The target is an ABC transporter domain-containing protein from Pseudomonadota.

Target sequence: MTALLTVHGLRKAYGERLLFDVARLEIEKGGAYVLTGANGTGKSTLLRMLGGLERCDACTVEFEGSRLPLYPYPRQLRRGIVYVHQHPIMFSTSVGHNIAYGLLARGVDRQLVRGLVDEAMAWAGVLHLRDNDPARLSGGEKQRVALARARVLQPRLLLLDEPTANLDGAAREQVIGLIPTLVEQGASVVMACHDRDLINLPGVRRLKLREGRLEVR

Starting minibinder sequence: MSRTFTLPETGVTVRISPLSDNKARAEVFDKKGKKLGEATIDNDNSENFSFDDENYEKYKIRVKSLIFYFF

A model of the two together, with the target as the first chain:
Amino acid sequence: MTALLTVHGLRKAYGERLLFDVARLEIEKGGAYVLTGANGTGKSTLLRMLGGLERCDACTVEFEGSRLPLYPYPRQLRRGIVYVHQHPIMFSTSVGHNIAYGLLARGVDRQLVRGLVDEAMAWAGVLHLRDNDPARLSGGEKQRVALARARVLQPRLLLLDEPTANLDGAAREQVIGLIPTLVEQGASVVMACHDRDLINLPGVRRLKLREGRLEVR
Amino acid sequence: MSRTFTLPETGVTVRISPLSDNKARAEVFDKKGKKLGEATIDNDNSENFSFDDENYEKYKIRVKSLIFYFF
Repeated sequence: MTALLTVHGLRKAYGERLLFDVARLEIEKGGAYVLTGANGTGKSTLLRMLGGLERCDACTVEFEGSRLPLYPYPRQLRRGIVYVHQHPIMFSTSVGHNIAYGLLARGVDRQLVRGLVDEAMAWAGVLHLRDNDPARLSGGEKQRVALARARVLQPRLLLLDEPTANLDGAAREQVIGLIPTLVEQGASVVMACHDRDLINLPGVRRLKLREGRLEVR
Repeated sequence: MSRTFTLPETGVTVRISPLSDNKARAEVFDKKGKKLGEATIDNDNSENFSFDDENYEKYKIRVKSLIFYFF
């Protein structure tokens, strides 16, 4: 298996309190991982550091064959890695424009944008919501729109922070069903979650964060 | 081109405007439209981003995560 991302020296402390000190973390191309551990062990912090939202002082990484620092967060990582928050927020515009945002910001040809957005919305089961105001969406619809917004950029790695924590019933099942399809389409995925159905997805590997250490299971 | 969003827990509105390839301006307004502050967000140094707003720590990660779609 070929590594997509290898991180060295992944350490975080708040004052004198060490949250974790992970000497090495490796994410394989096309790999799916769940990051587990008790609340307060640093799962979301670890994801945010990988996604450039939290500083990692001395970390170095290898990403797609390039050696890079993790701070300052390089453009190559920013273009290849997308983080999706537990409580996604939408821009004050239509669902379709929310999903198009990253493509437009990157200068993708406008004639291609519509088709790419339609494909992502169909994938997420939100095509019928294209013109809707996202402020009126259910939590499950918001989550699926946020996943489409991330997926349309074709990231190499998706970091999902508690993607089902605020969902139940059919809404939860719809989000769970999308996760394997991301991996099938060639992305690597790391999820921080407690959801047993996500943890037990076929082929998902466990990364347990315990007492400041990361254990591969 | 600028984009806005509202934080549902507070009614606070954030407006993001591009400045350059690696920079954007974030402006924060309360639910009544009073400007609470602004900051420049740099892709390379985003951790120290903060506003003069007592609630900013509750929403800063979500703001930052949206801004990264912009770069």

All structures and effects described here are model predictions, and none has been tested by experiment.

The first step is F68R, in the binder's helix, where F68 packs against target G52 and L53. After this mutation, the binder is predicted to bind more loosely. The variant cannot be placed reliably on the target, so its contacts are unknown. This parent may depend on the ring's nonpolar contact, which a flexible, charged side chain would replace poorly.

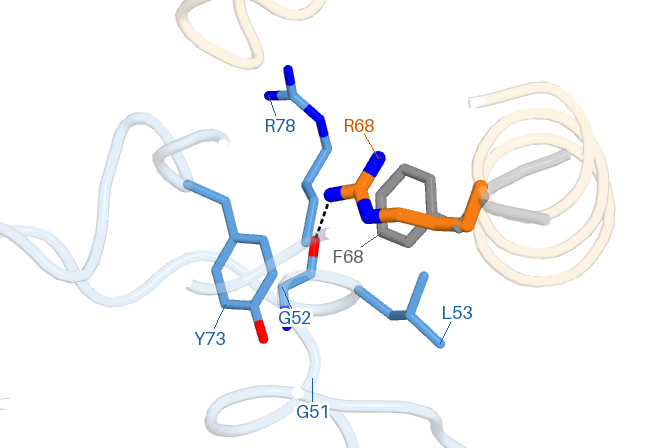
F68R near target G52, L53, Y73 and R78, with the old side chain in gray, the new one in orange and target residues in blue. In every panel, a dashed line is a polar contact in that particular model; some don't hold up in repeat predictions, and the text doesn't count them.

F71M changes the binder's C-terminal residue, which lies against target R78 and hydrogen-bonds through its backbone to target R78 and R79. Following F71M, the complex is predicted to be less stable. No dependable binding geometry emerges. Methionine keeps the backbone groups, so the loss may involve the phenyl ring's fit against the arginine. The starting design remains the parent.

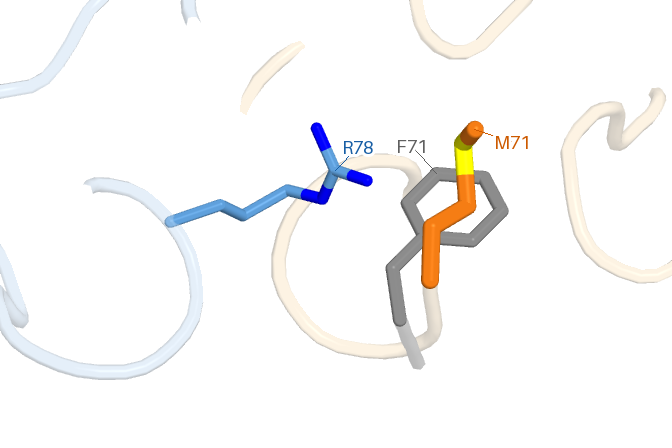
F71M beside target R78.

R3Y falls in the binder's first strand, where R3 packs on target F91 and Y101. The modelled grip of the R3Y variant on the target tightens. Y3 touches the same residues, and an uncharged ring plausibly suits these aromatic neighbors better. Elsewhere, binder Y69 gains a hydrogen bond to the backbone of target G51, while binder N43, D44 and E47 lose loop contacts. R3Y is carried forward.

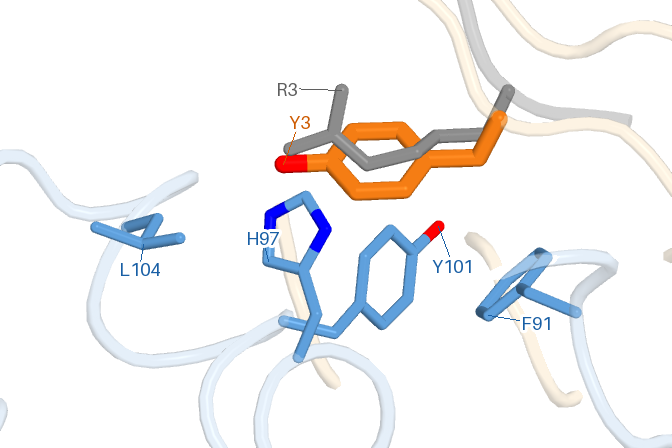
R3Y with target F91, H97, Y101 and L104.

K64L replaces a lysine of the binder's helix that rests on target L53. In terms of predicted binding, it is an improvement over the parent. L64 only grazes L53, so direct packing hardly explains the gain. Leucine may instead steady the helix or help by removing a positive charge near an arginine-rich surface. Binder S65 now meets target L53, and binder Y69 meets target Y101. K64L joins R3Y in the parent.

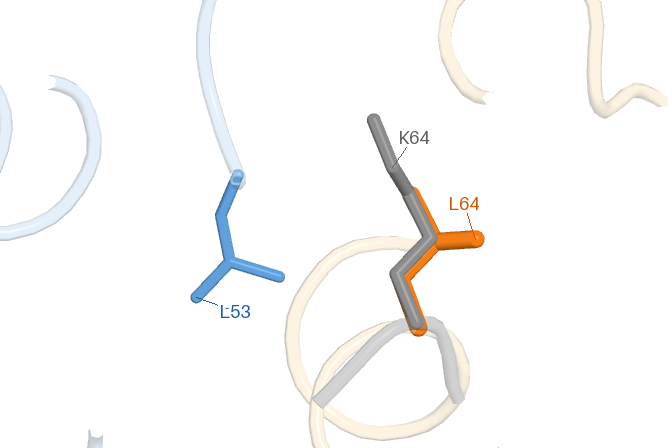
K64L next to target L53.

S65W alters the next helical position, where the small serine contacts target L53. After S65W, the binder is expected to bind much more loosely. W65 reaches both L53 and Y83 of the target, but binder I61 loses target Y83, and binder T4 loses its backbone hydrogen bond to target S92. The indole is probably too large for this space and shifts the binder.

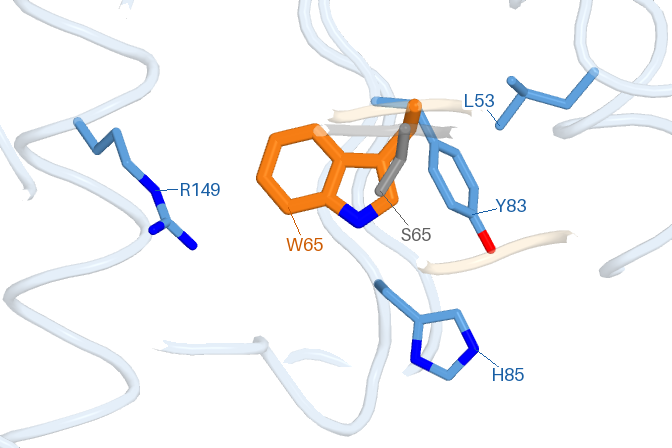
S65W among target L53, Y83, H85 and R149.

F71Y adds a hydroxyl to the binder's terminal residue, whose contact in the current parent is a backbone hydrogen bond to target R79. Following F71Y, the modelled complex is less stable. The tyrosine keeps that bond and packs on target R78, yet binder T4 and R62 lose contacts with target S92 and H87, respectively. The local contacts do not explain the result, although phenylalanine is now favored over both alternatives.

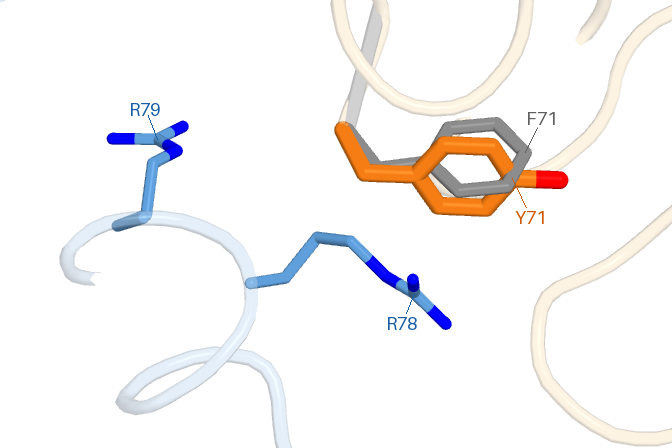
F71Y with target R78 and R79.

N22D lies in a binder loop, where N22 hydrogen-bonds to target R75 and packs against it. The predicted grip of this variant neither tightens nor loosens. D22 forms no lasting contact with the target, even though its charge complements arginine. The original contact therefore seems to contribute little, and the parent keeps N22.

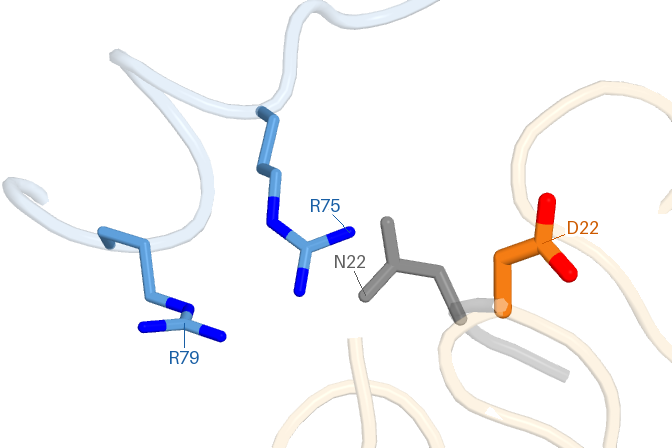
N22D near target R75 and R79.

F70G removes the side chain at the end of the binder's helix, where F70 packs on target Y101 and A105. For computed binding, the mutation is a gain over the parent. G70 only brushes the target, but binder P18 now reaches target A105, binder L66 packs on target R149, and binder Y69 hydrogen-bonds to the backbone of target Y83. Removing the ring may let these residues seat more closely. The parent now carries R3Y, K64L and F70G.

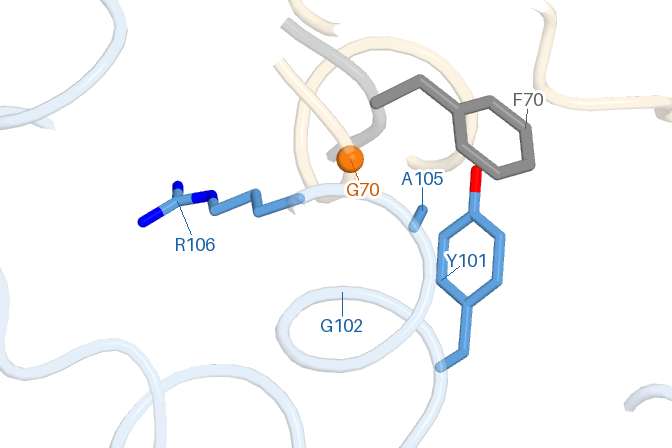
F70G facing target Y101, G102, A105 and R106.

The next step introduces F68R into this parent, in which binder F68 contacts target L53 and R78. After the mutation, the binder is predicted to bind about as before. R68 hydrogen-bonds to the backbone of target G51 and G52 and packs on target Y73 and R78. Binder D21 gains a salt bridge to target R78, while binder N43 loses its hydrogen bonds. Gains and losses appear to cancel, and the contrast with the first step suggests that a mutation's effect depends on the surrounding design. F68 is retained.

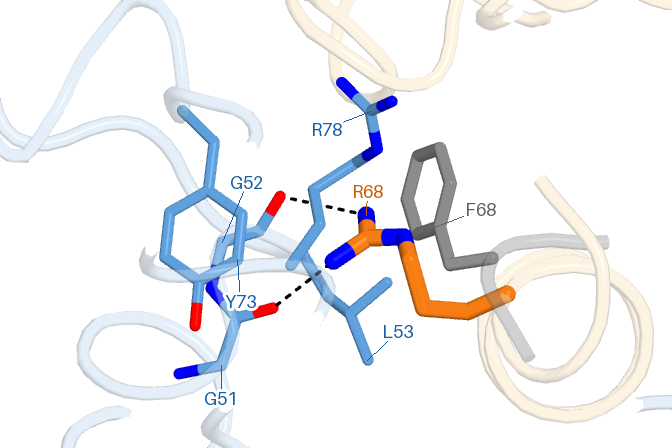
F68R with target G51, G52, L53, Y73 and R78.

E47K reverses the charge of a binder loop residue that forms a salt bridge with target R55. Following E47K, the complex is predicted to be far less stable. The bridge is gone, and K47 lies against target Y71 instead. Losing the attraction and placing a positive charge near R55 probably both contribute.

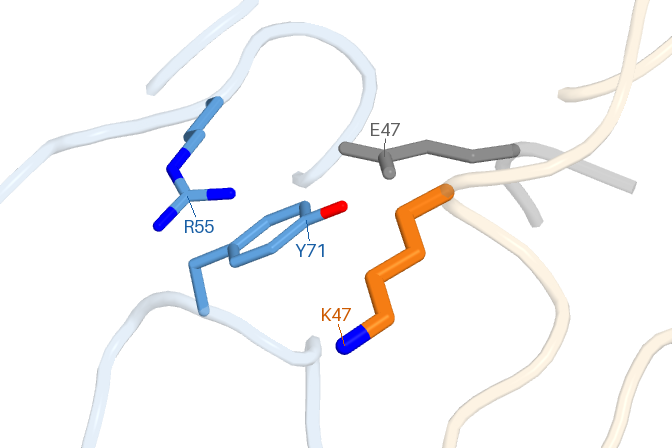
E47K near target R55 and Y71.

F5D sits in the binder's first strand, where F5 packs on target I89 and F91. The variant's expected grip on the target loosens greatly. The prediction settles on no trustworthy arrangement of the complex. Aspartate probably fails to cover this hydrophobic patch, and burying its charge there would be costly.

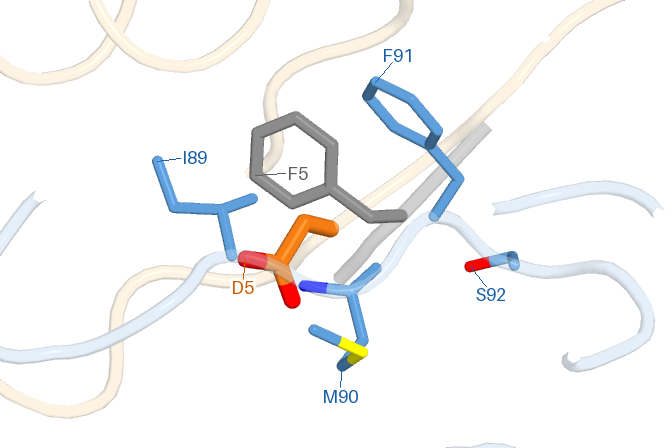
F5D beside target I89, M90, F91 and S92.

L66F enlarges a residue of the binder's helix that packs on target I89, F91 and R149 and hydrogen-bonds through its backbone to target Y101. In terms of predicted binding, it is a large setback relative to the parent. F66 keeps F91 and R149 but loses I89 and the hydrogen bond. Both side chains are hydrophobic, so shape is the likely cause, with branched leucine fitting where a rigid ring does not.

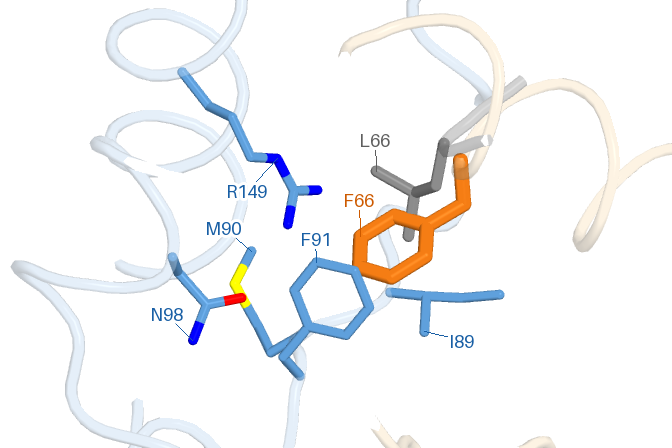
L66F among target I89, F91, N98 and R149.

E47Q exchanges the binder glutamate that pairs with target R55 for a neutral residue of similar size. After E47Q, the binder is expected to bind more loosely. Q47 hydrogen-bonds to the backbone of target G52 and touches target Y71, but these contacts apparently cannot replace the salt bridge. The penalty is smaller than for E47K, consistent with a preference for negative charge over neutral, and neutral over positive.

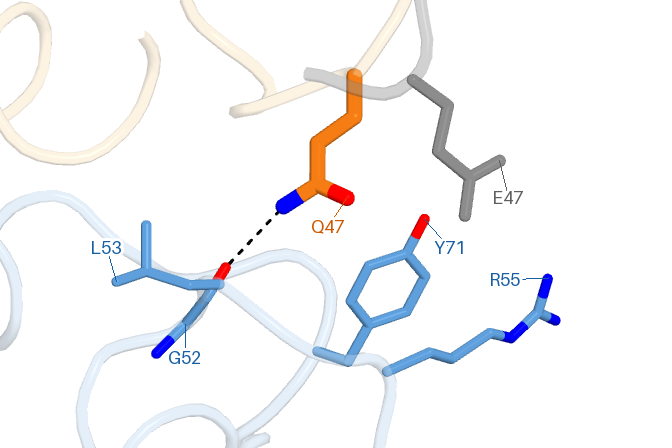
E47Q with target G52, L53, R55 and Y71.

F68Y adds a hydroxyl to the binder ring that contacts target L53 and R78. Following this mutation, the computed complex is less stable. Y68 keeps both partners and adds target G52 and Y73, but binder P18, N43 and L66 lose contacts with target A105, Y73 and R149, respectively. Accommodating the hydroxyl may shift the binder at the expense of more useful interactions.

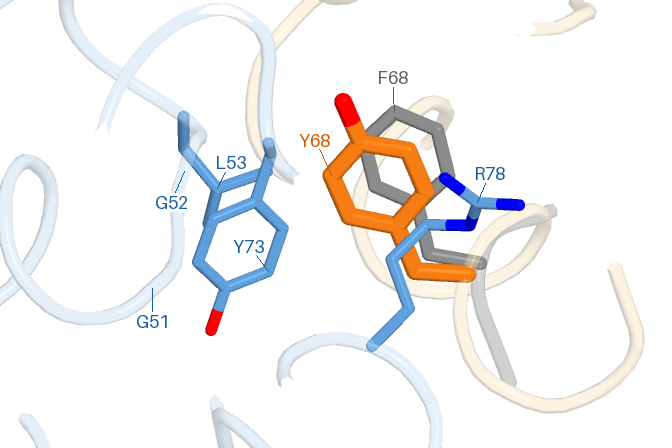
F68Y among target G52, L53, Y73 and R78.

F68S replaces the same binder ring, again packed on target L53 and R78, with a small polar side chain. The modelled grip of the F68S variant loosens. S68 touches only R78, and binder S65 also loses target L53. Serine probably leaves too much of this surface uncovered and, unlike arginine in this parent, offers no compensating hydrogen bonds. The parent is unchanged.

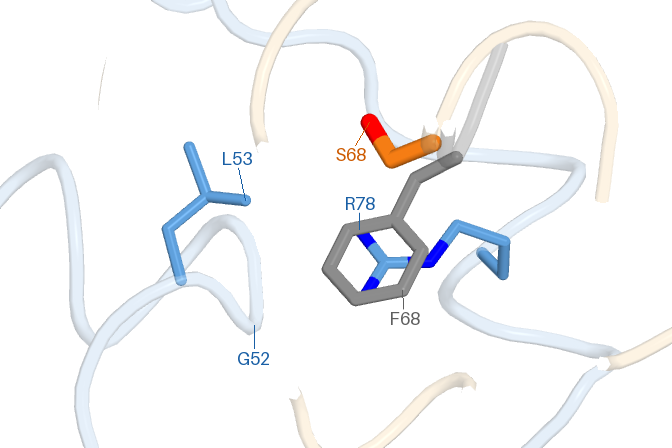
F68S near target G52, L53 and R78.

The best design combines R3Y, K64L and F70G. It is predicted to bind far better than the starting design, and its interface is modelled with confidence.

Final sequence: MSYTFTLPETGVTVRISPLSDNKARAEVFDKKGKKLGEATIDNDNSENFSFDDENYEKYKIRVLSLIFYGF

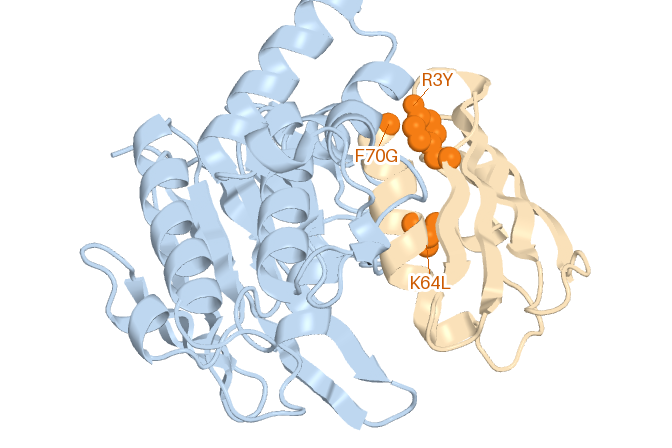
The whole final complex, with the target in pale blue, the binder in pale orange and side chains that differ from the start as orange spheres.

The predictions favor a binder that covers the target's hydrophobic patch at I89, F91 and Y101 with well-fitted side chains: tyrosine at binder position 3, phenylalanine at 5 and leucine at 66. Beside them, binder T4 pairs backbone to backbone with target S92. Binder I61, R62 and Y69 also contact the target extensively, with Y69 reaching target V82, Y101, R149 and L153, although no step tests them directly.

Along the binder's helix, the predictions favor a small residue at 65, leucine over lysine at 64 and glycine over phenylalanine at 70. Phenylalanine suits 68, where arginine matches it only in the improved parent, and it is also preferred at the terminal position 71. An acidic residue is favored at binder position 47, opposite target R55, whereas one at 22 brings no predicted benefit.

The changes most strongly disfavored are aspartate at binder position 5, bulky aromatic rings at 65 or 66, and positive charge at 47. On this surface, additional local contacts often fail to improve predicted binding when they come at the cost of contacts elsewhere.